The starting design is a nanobody that sits against a patch of helix, strand and loop on an arsenate reductase-related protein from Alicyclobacillus.

Target sequence: MYSLYHLYGYRRCSTCRNAQAFLERLGADVSFHDIVEHPPDVATLHTWLEAVGGDIRSLVNTRGEVYRRRGLKEVAWPVDTWLEEMHRDGKLIRRPVLVTPSERVIVGFDEAAYRDAVAEEQAP

Starting nanobody: QVKLEESGGGSVQTGGSLRLTCAASGRTSRVRVMGWFRQAPGKEREFVSGIRWRNGYTGYADSVKGRFTISRDNAKNTVDLQMNSLKPEDTAIYYCAAKRGYLGLSREEKYQYWGQGTQVTVSS

The two are predicted to dock like this:
Amino acid sequence: MYSLYHLYGYRRCSTCRNAQAFLERLGADVSFHDIVEHPPDVATLHTWLEAVGGDIRSLVNTRGEVYRRRGLKEVAWPVDTWLEEMHRDGKLIRRPVLVTPSERVIVGFDEAAYRDAVAEEQAP
Amino acid sequence: QVKLEESGGGSVQTGGSLRLTCAASGRTSRVRVMGWFRQAPGKEREFVSGIRWRNGYTGYADSVKGRFTISRDNAKNTVDLQMNSLKPEDTAIYYCAAKRGYLGLSREEKYQYWGQGTQVTVSS
Repeated sequence: MYSLYHLYGYRRCSTCRNAQAFLERLGADVSFHDIVEHPPDVATLHTWLEAVGGDIRSLVNTRGEVYRRRGLKEVAWPVDTWLEEMHRDGKLIRRPVLVTPSERVIVGFDEAAYRDAVAEEQAP
Repeated sequence: QVKLEESGGGSVQTGGSLRLTCAASGRTSRVRVMGWFRQAPGKEREFVSGIRWRNGYTGYADSVKGRFTISRDNAKNTVDLQMNSLKPEDTAIYYCAAKRGYLGLSREEKYQYWGQGTQVTVSS
């Protein structure tokens, strides 16, 4: 098995499908992980929080129905509460999340960032 | 195979300064993080500081923030730890370490390569 990219998203999300297709066109070997069926555990989410500089709001799906329905714009939850809620409901997690073989974490589909990340992995 | 060699250790009085250097050699092109750990007598080894190669992001243990500065020199393939305002509790063996993944800056178990350590002694 060659170096594997991990793409976390939702199977019915068109952006997530587009991100996977884009990575595959770049030659990446991608394993897709559905965050609604199998929400990431809190330990995994902590590692993503580290990668985004401790900014929990950058991991939150603020444009999603769950966020709006629960009125989460108004809450002041501590970080650990956010992570536990994300584990309970993967729709709260901003998607897609790309984790490269060297553990670079990219939240959201950004074509330029994806190209840069693949190039970094392929560099001698 | 990555080889790490520390230098710059020694004895200094409280309030003094020391600069540690870690030189990396071998197959360093895949090193993503370099960091410093320390182990005081009778204590577990603990994270001191780390730096990510890609974007220069730095992290520090709370006990050294504002007093220690980690930096890198791309031309020399070295990482330095400038230690100012030293206290007796900073007395320890300081280890340089390197890892091939970006995540877990402070997670000792995620580092693959370790130097031999250099002694820092801070007297009253």

Residues are numbered sequentially along each chain, without an antibody scheme. The binder's CDR3 lies at the center, with Tyr102 against the target's Ser102, Glu103, Arg104 and Glu120, and Leu103 against its Thr47, Ala51, Glu103 and Val105. Around them, the binder's Arg32, Arg52, Arg54, Lys99 and Lys110 form salt bridges with acidic target residues.

All structures and effects on binding here are computed, not measured, and reflect how a structure prediction model rates the interface. Each design is made from, and compared with, the baseline, the highest-ranking sequence up to that point.

## Design 1: positions 101 and 112

Swapping Gly101 to Arg and Gln112 to Asp gives a predicted gain. In CDR3, the glycine only grazes the target's Ser102 and Glu103, whereas arginine rests against both and forms a salt bridge with Glu103. Position 112 has no stable contact before or after. Elsewhere, the binder's Arg32 gains a hydrogen bond to the Glu120 backbone, while its Arg52, Arg54 and Lys99 lose salt bridges to Glu50, Glu120 and Glu103, respectively. Arg101 is the likelier contributor, although this design cannot separate the swaps. Both enter the baseline.

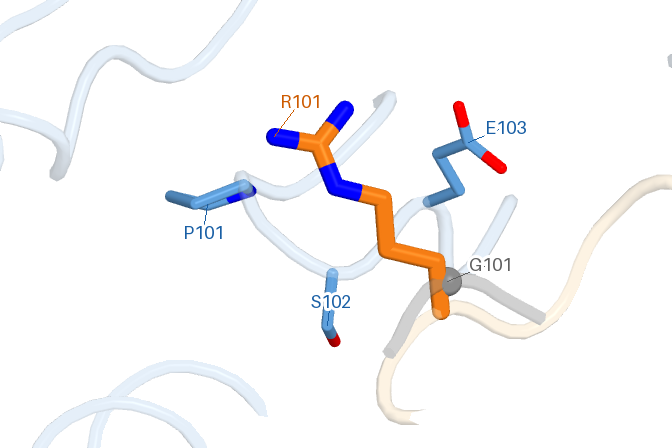
Gly101 to Arg beside the target's Pro101, Ser102 and Glu103, with the old side chain gray, the new one orange and target residues blue. Dashes in these pictures mark polar contacts in a single prediction; some don't hold up in repeat predictions, and the text doesn't count them.

## Design 2: positions 32 and 102

Arg32 to Lys with Tyr102 to Trp is computed to be strongly unfavorable. In the baseline, Arg32 of CDR1 hydrogen-bonds to the target's Ser102 and holds Glu120 by both backbone and side chain, while Tyr102 also hydrogen-bonds to Glu120. The variant cannot be placed reliably. Lysine offers fewer hydrogen-bonding directions and tryptophan is bulkier and lacks the hydroxyl, so either could be responsible.

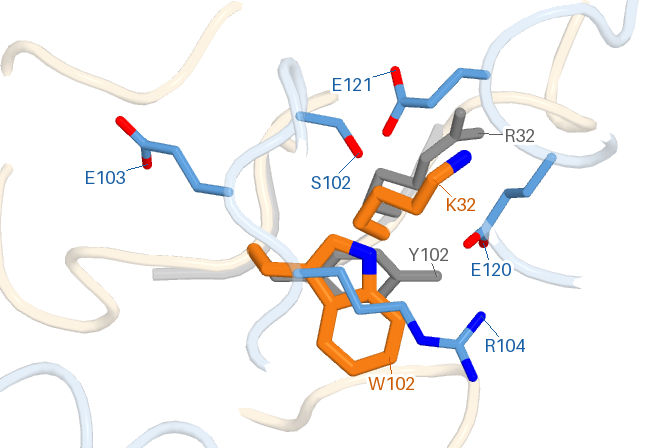
Tyr102 to Trp and Arg32 to Lys, with the target's Ser102, Glu103, Arg104, Glu120 and Glu121.

## Design 3: positions 102 and 103

With Tyr102 to Asn and Leu103 to Val, the design ranks far lower. The original pair covers target residues from Thr47 and Ala51 across to Glu120, and makes backbone hydrogen bonds with Ser102 and Glu103. Both replacements are shorter and probably cannot span this surface, but no dependable pose emerges to confirm it.

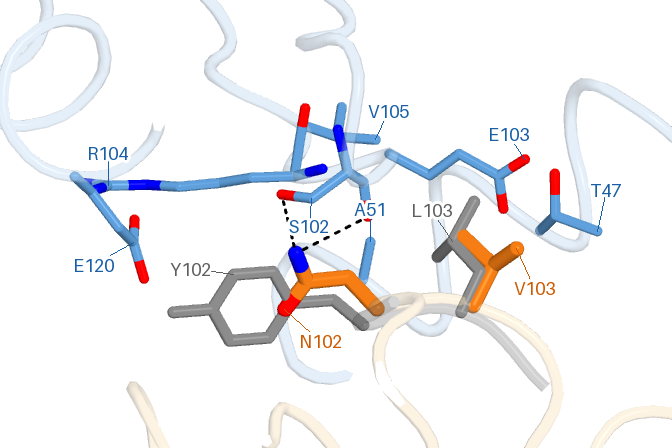
Tyr102 to Asn and Leu103 to Val among the target's Thr47, Ala51, Ser102 to Val105 and Glu120.

## Design 4: positions 54 and 105

A predicted loss follows from Arg54 to Asp and Leu105 to Asn. Arg54 of CDR2 leans on the target's Arg104 despite their like charges, and forms a salt bridge with Asp116. Aspartate pairs with Arg104 instead, giving up the packing and the Asp116 bridge. Asn105 keeps leucine's backbone hydrogen bond to the target's Glu50, but the binder's Arg52 loses its bond to the Glu50 backbone. Removing an apparent charge conflict is not enough to improve this pair of swaps.

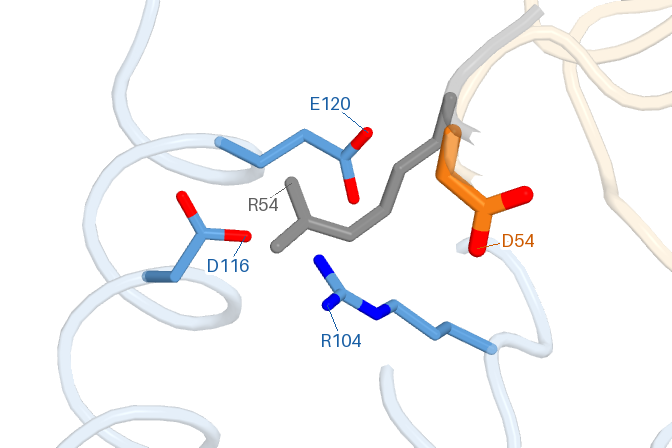
Arg54 to Asp near the target's Arg104, Asp116 and Glu120.

## Design 5: positions 54 and 103

The combination of Arg54 to Lys and Leu103 to Asp is far inferior by the score. Its pose is too uncertain to show new contacts. Lysine preserves the charge at 54, whereas aspartate brings a negative charge to where leucine meets the target's Thr47, Ala51, Val105 and acidic Glu103. That makes Asp103 the stronger suspect, on chemical grounds alone.

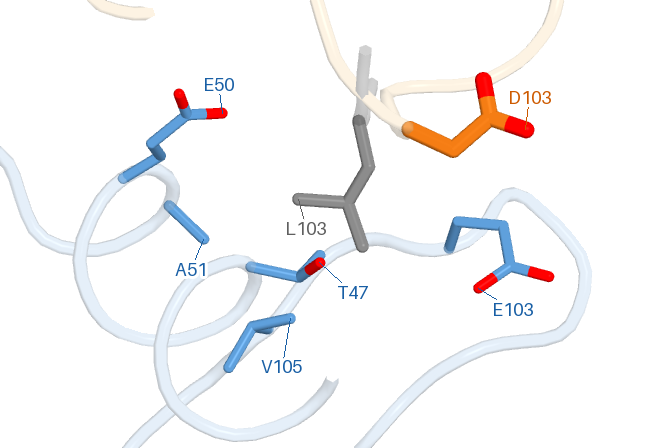
Leu103 to Asp with the target's Thr47, Glu50, Ala51, Glu103 and Val105.

## Design 6: position 101

Arg101 to Ala, made alone, ranks lower. Alanine still touches the target's Glu103 but loses the salt bridge and the contact with Ser102. The binder's Arg52 regains its bridge to Glu50 without making up the difference. This supports a long, positive side chain at 101, and Arg stays.

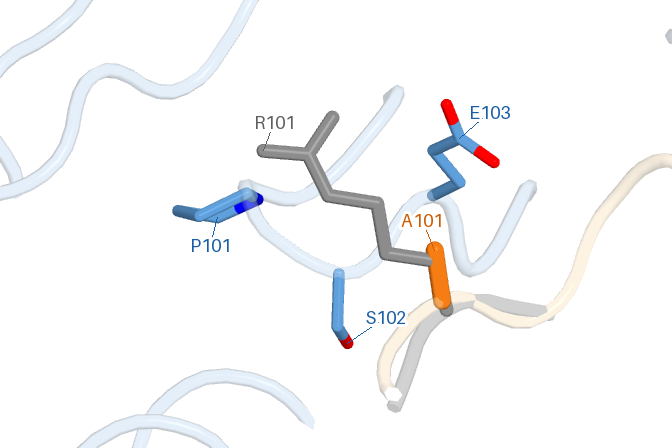
Arg101 to Ala beside the target's Pro101, Ser102 and Glu103.

## Design 7: position 102

Changing Tyr102 to Arg brings a large predicted loss. The tyrosine ring lies against the target's Glu103, Arg104 and Glu120, while the arginine variant finds no trustworthy pose. Arginine could in principle pair with Glu120, but it lacks the aromatic ring and would bring its charge close to Arg104.

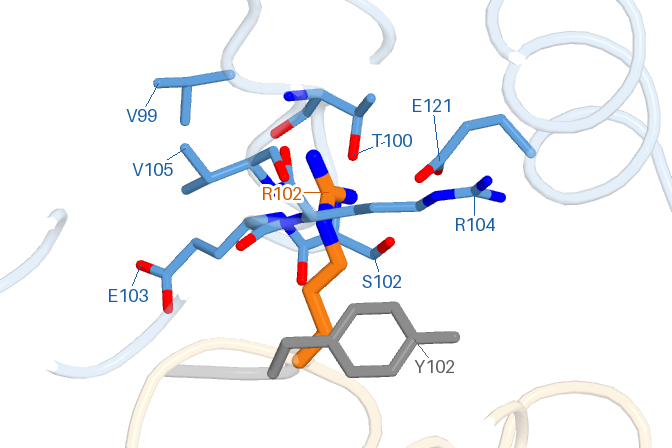
Tyr102 to Arg, laid onto the baseline pose, with target residues including Ser102, Glu103, Arg104 and Glu121.

## Design 8: positions 32 and 57

Arg32 to Ile together with Tyr57 to Phe ranks much lower. Isoleucine merely brushes the target's Glu120, with none of arginine's bonds to Glu120 or Ser102. The binder's Arg54 picks up a bridge to Glu120 but leaves Arg104. Since neither residue at 57 makes a lasting contact here, losing the polar network at 32 is the more plausible cause.

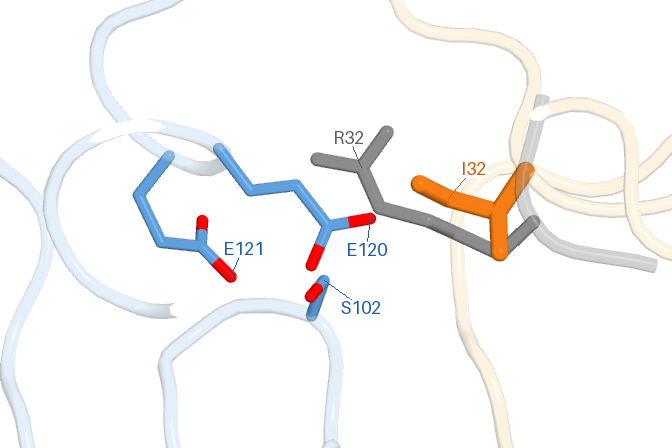
Arg32 to Ile with the target's Ser102, Glu120 and Glu121.

## Design 9: position 102

The single swap of Tyr102 to Phe is computed to be highly unfavorable. Phenylalanine keeps the ring contacts and the backbone hydrogen bond with the target's Ser102, but cannot hydrogen-bond to Glu120. The binder's Arg32 also loses its salt bridge to Glu120, while Arg54 gains one. Because only the hydroxyl is removed, this suggests that the ring is insufficient without a donor for the glutamate.

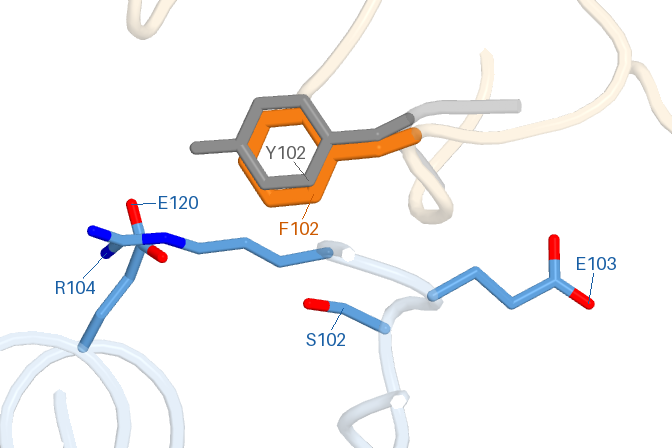
Tyr102 to Phe against the target's Ser102, Glu103, Arg104 and Glu120.

## Design 10: position 103

Leu103 to Ile is inferior by the score. Isoleucine retains the target's Thr47 and Glu103, but loses Ala51, Val105 and the backbone hydrogen bond to Glu103. The bridge from the binder's Arg32 to Glu120 also goes. The two side chains are equal in size and similarly nonpolar, so shape probably matters: branching next to the backbone seems to fit less well.

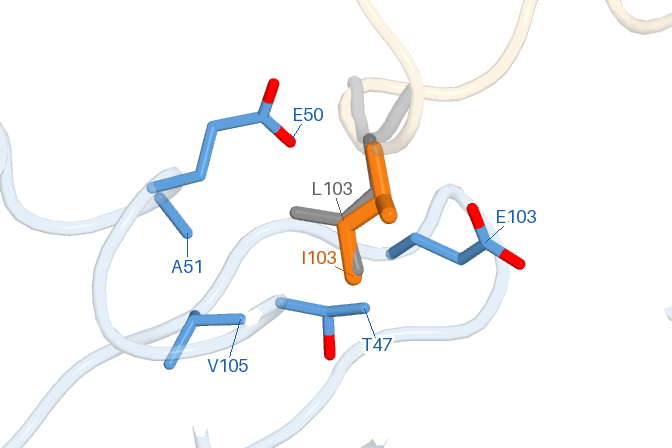
Leu103 to Ile among the target's Thr47, Glu50, Ala51, Glu103 and Val105.

## Design 11: position 55

Asn55 to Asp yields a large predicted gain. Neither residue at this CDR2 position is in stable contact with the target, and the only addition is the binder's Arg52 settling against the target's Ala51. Aspartate might help organize its arginine-rich loop, but the contacts do not explain so large an effect. Asp55 joins the baseline.

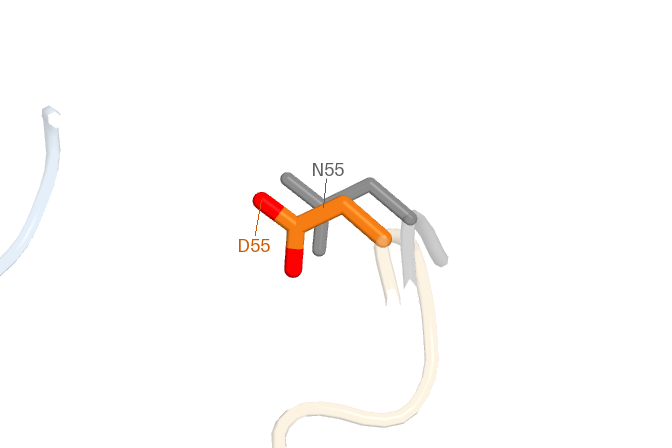
Asn55 to Asp, with no target residue close enough to be drawn.

## Design 12: position 102

Tyr102 to Leu ranks far below the new baseline. No reliable pose remains. Leucine is nonpolar but offers neither a flat ring to lay against the target's Arg104 nor a hydroxyl for Glu120, which fits the other results at this position.

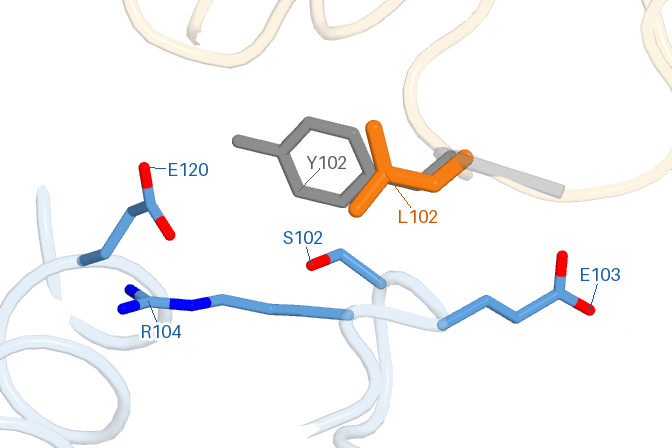
Tyr102 to Leu with the target's Ser102, Glu103, Arg104 and Glu120.

## Design 13: positions 29 and 102

Pairing Ser29 to Phe with Tyr102 to Leu is computed to be very unfavorable. Ser29 of CDR1 hydrogen-bonds to the backbone of the target's terminal Pro124, and the variant's placement is unresolved. Leu102 alone already causes a large predicted loss, so little can be learned about Phe29 beyond its failure to compensate.

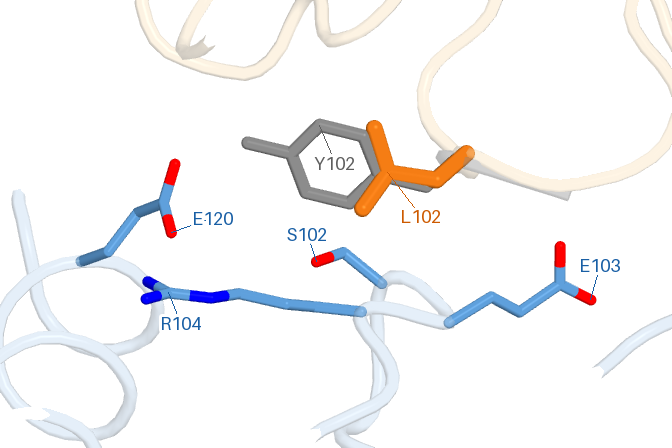
The Tyr102 to Leu swap of this pair, beside the target's Ser102, Glu103, Arg104 and Glu120.

## Design 14: positions 54 and 57

Arg54 to Trp with Tyr57 to Lys produces a predicted loss. Tryptophan keeps contact with the target's Arg104 but cannot form the Asp116 salt bridge. Tyr57 by now rests on the target's Gly53, which lysine hardly reaches. The binder's Arg52 also lets go of Glu50 and Ala51, and its Gly104 loses a backbone hydrogen bond to Glu50. Either swap could be loosening this edge of the interface.

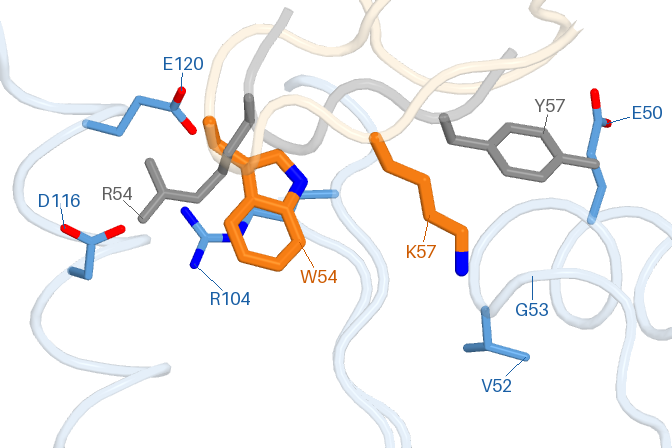
Arg54 to Trp and Tyr57 to Lys, with target residues including Glu50, Gly53, Arg104 and Asp116.

## Design 15: positions 53 and 104

The design carrying Trp53 to Leu and Gly104 to Met is superior by the score. Position 53 has no persistent target contact in either form. Met104 keeps glycine's backbone hydrogen bond to the target's Glu50 and adds a side chain against Thr47, although the binder's Lys110 loses its bridge to Glu103. Added nonpolar contact with the target's helix is a reasonable explanation, but Leu53 may contribute too. Both swaps pass into the baseline.

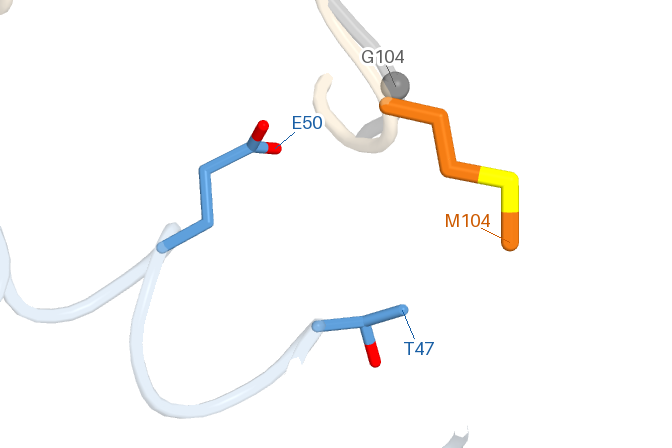
Gly104 to Met beside the target's Thr47 and Glu50.

## Design 16: positions 57 and 100

Tyr57 to Thr and Arg100 to Gln together rank lower. Threonine loses tyrosine's contact with the target's Gly53, while position 100 only skims Ser102 either way. The binder's Arg52 slips off Ala51, though its Arg54 regains the Asp116 bridge. A broad ring may suit the exposed backbone at Gly53, but the loss of charge at 100 could also matter. Neither swap is kept.

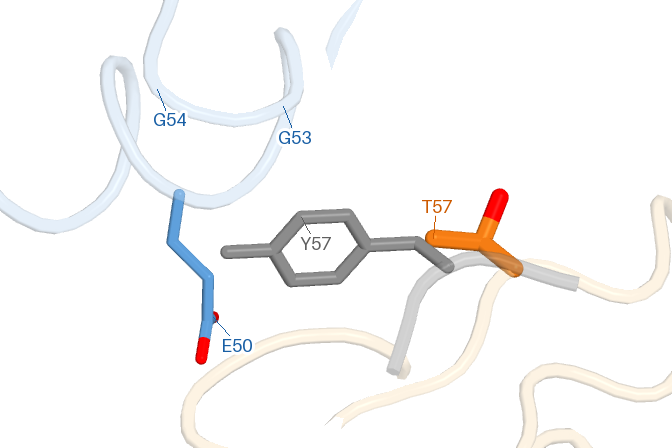
Tyr57 to Thr near the target's Glu50, Gly53 and Gly54.

## What the target asks of a binder

Design 15 is the best overall, ranking far above the start with a confidently predicted interface. It carries Trp53 to Leu, Asn55 to Asp, Gly101 to Arg, Gly104 to Met and Gln112 to Asp.

Final nanobody: QVKLEESGGGSVQTGGSLRLTCAASGRTSRVRVMGWFRQAPGKEREFVSGIRLRDGYTGYADSVKGRFTISRDNAKNTVDLQMNSLKPEDTAIYYCAAKRRYLMLSREEKYDYWGQGTQVTVSS

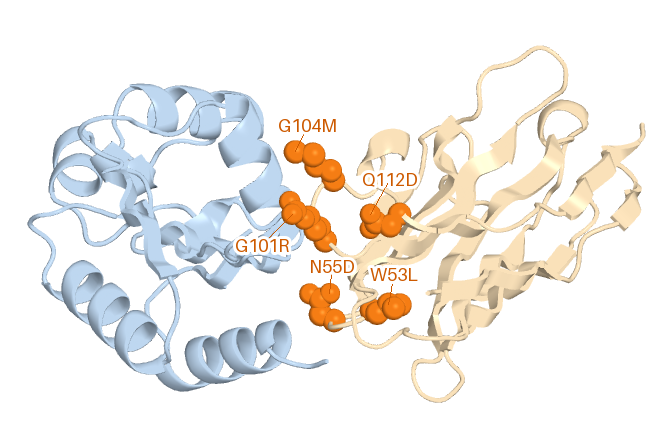
The final complex, with the target pale blue, the binder pale orange and side chains that differ from the start as orange spheres.

The predictions favor an interface carried by binder positions 101 to 105. Position 101 suits a long, positive side chain that reaches the target's Glu103. Position 102 calls for tyrosine, with its ring against Arg104 and its hydroxyl bonded to Glu120. Position 103 prefers leucine's shape against Thr47 and Val105. Methionine at 104 appears to extend that nonpolar contact, while the backbone at 104 and 105 bonds to Glu50.

Around this core, the predictions favor keeping the binder's Arg32 by the target's Ser102 and Glu120, Arg52 by Glu50 and Ala51, Arg54 by Arg104, and Tyr57 on Gly53. The evidence here is weaker, since Arg52 is never swapped and the others change only in pairs. Asp55 is strongly favored despite having no stable target contact.

The changes to avoid, by these predictions, are replacing Tyr102, even with Phe, shortening Arg101, and putting a beta-branched or probably an acidic residue at 103. Salt bridges alone are a poor guide, because several in the starting design disappear as the predicted interface improves.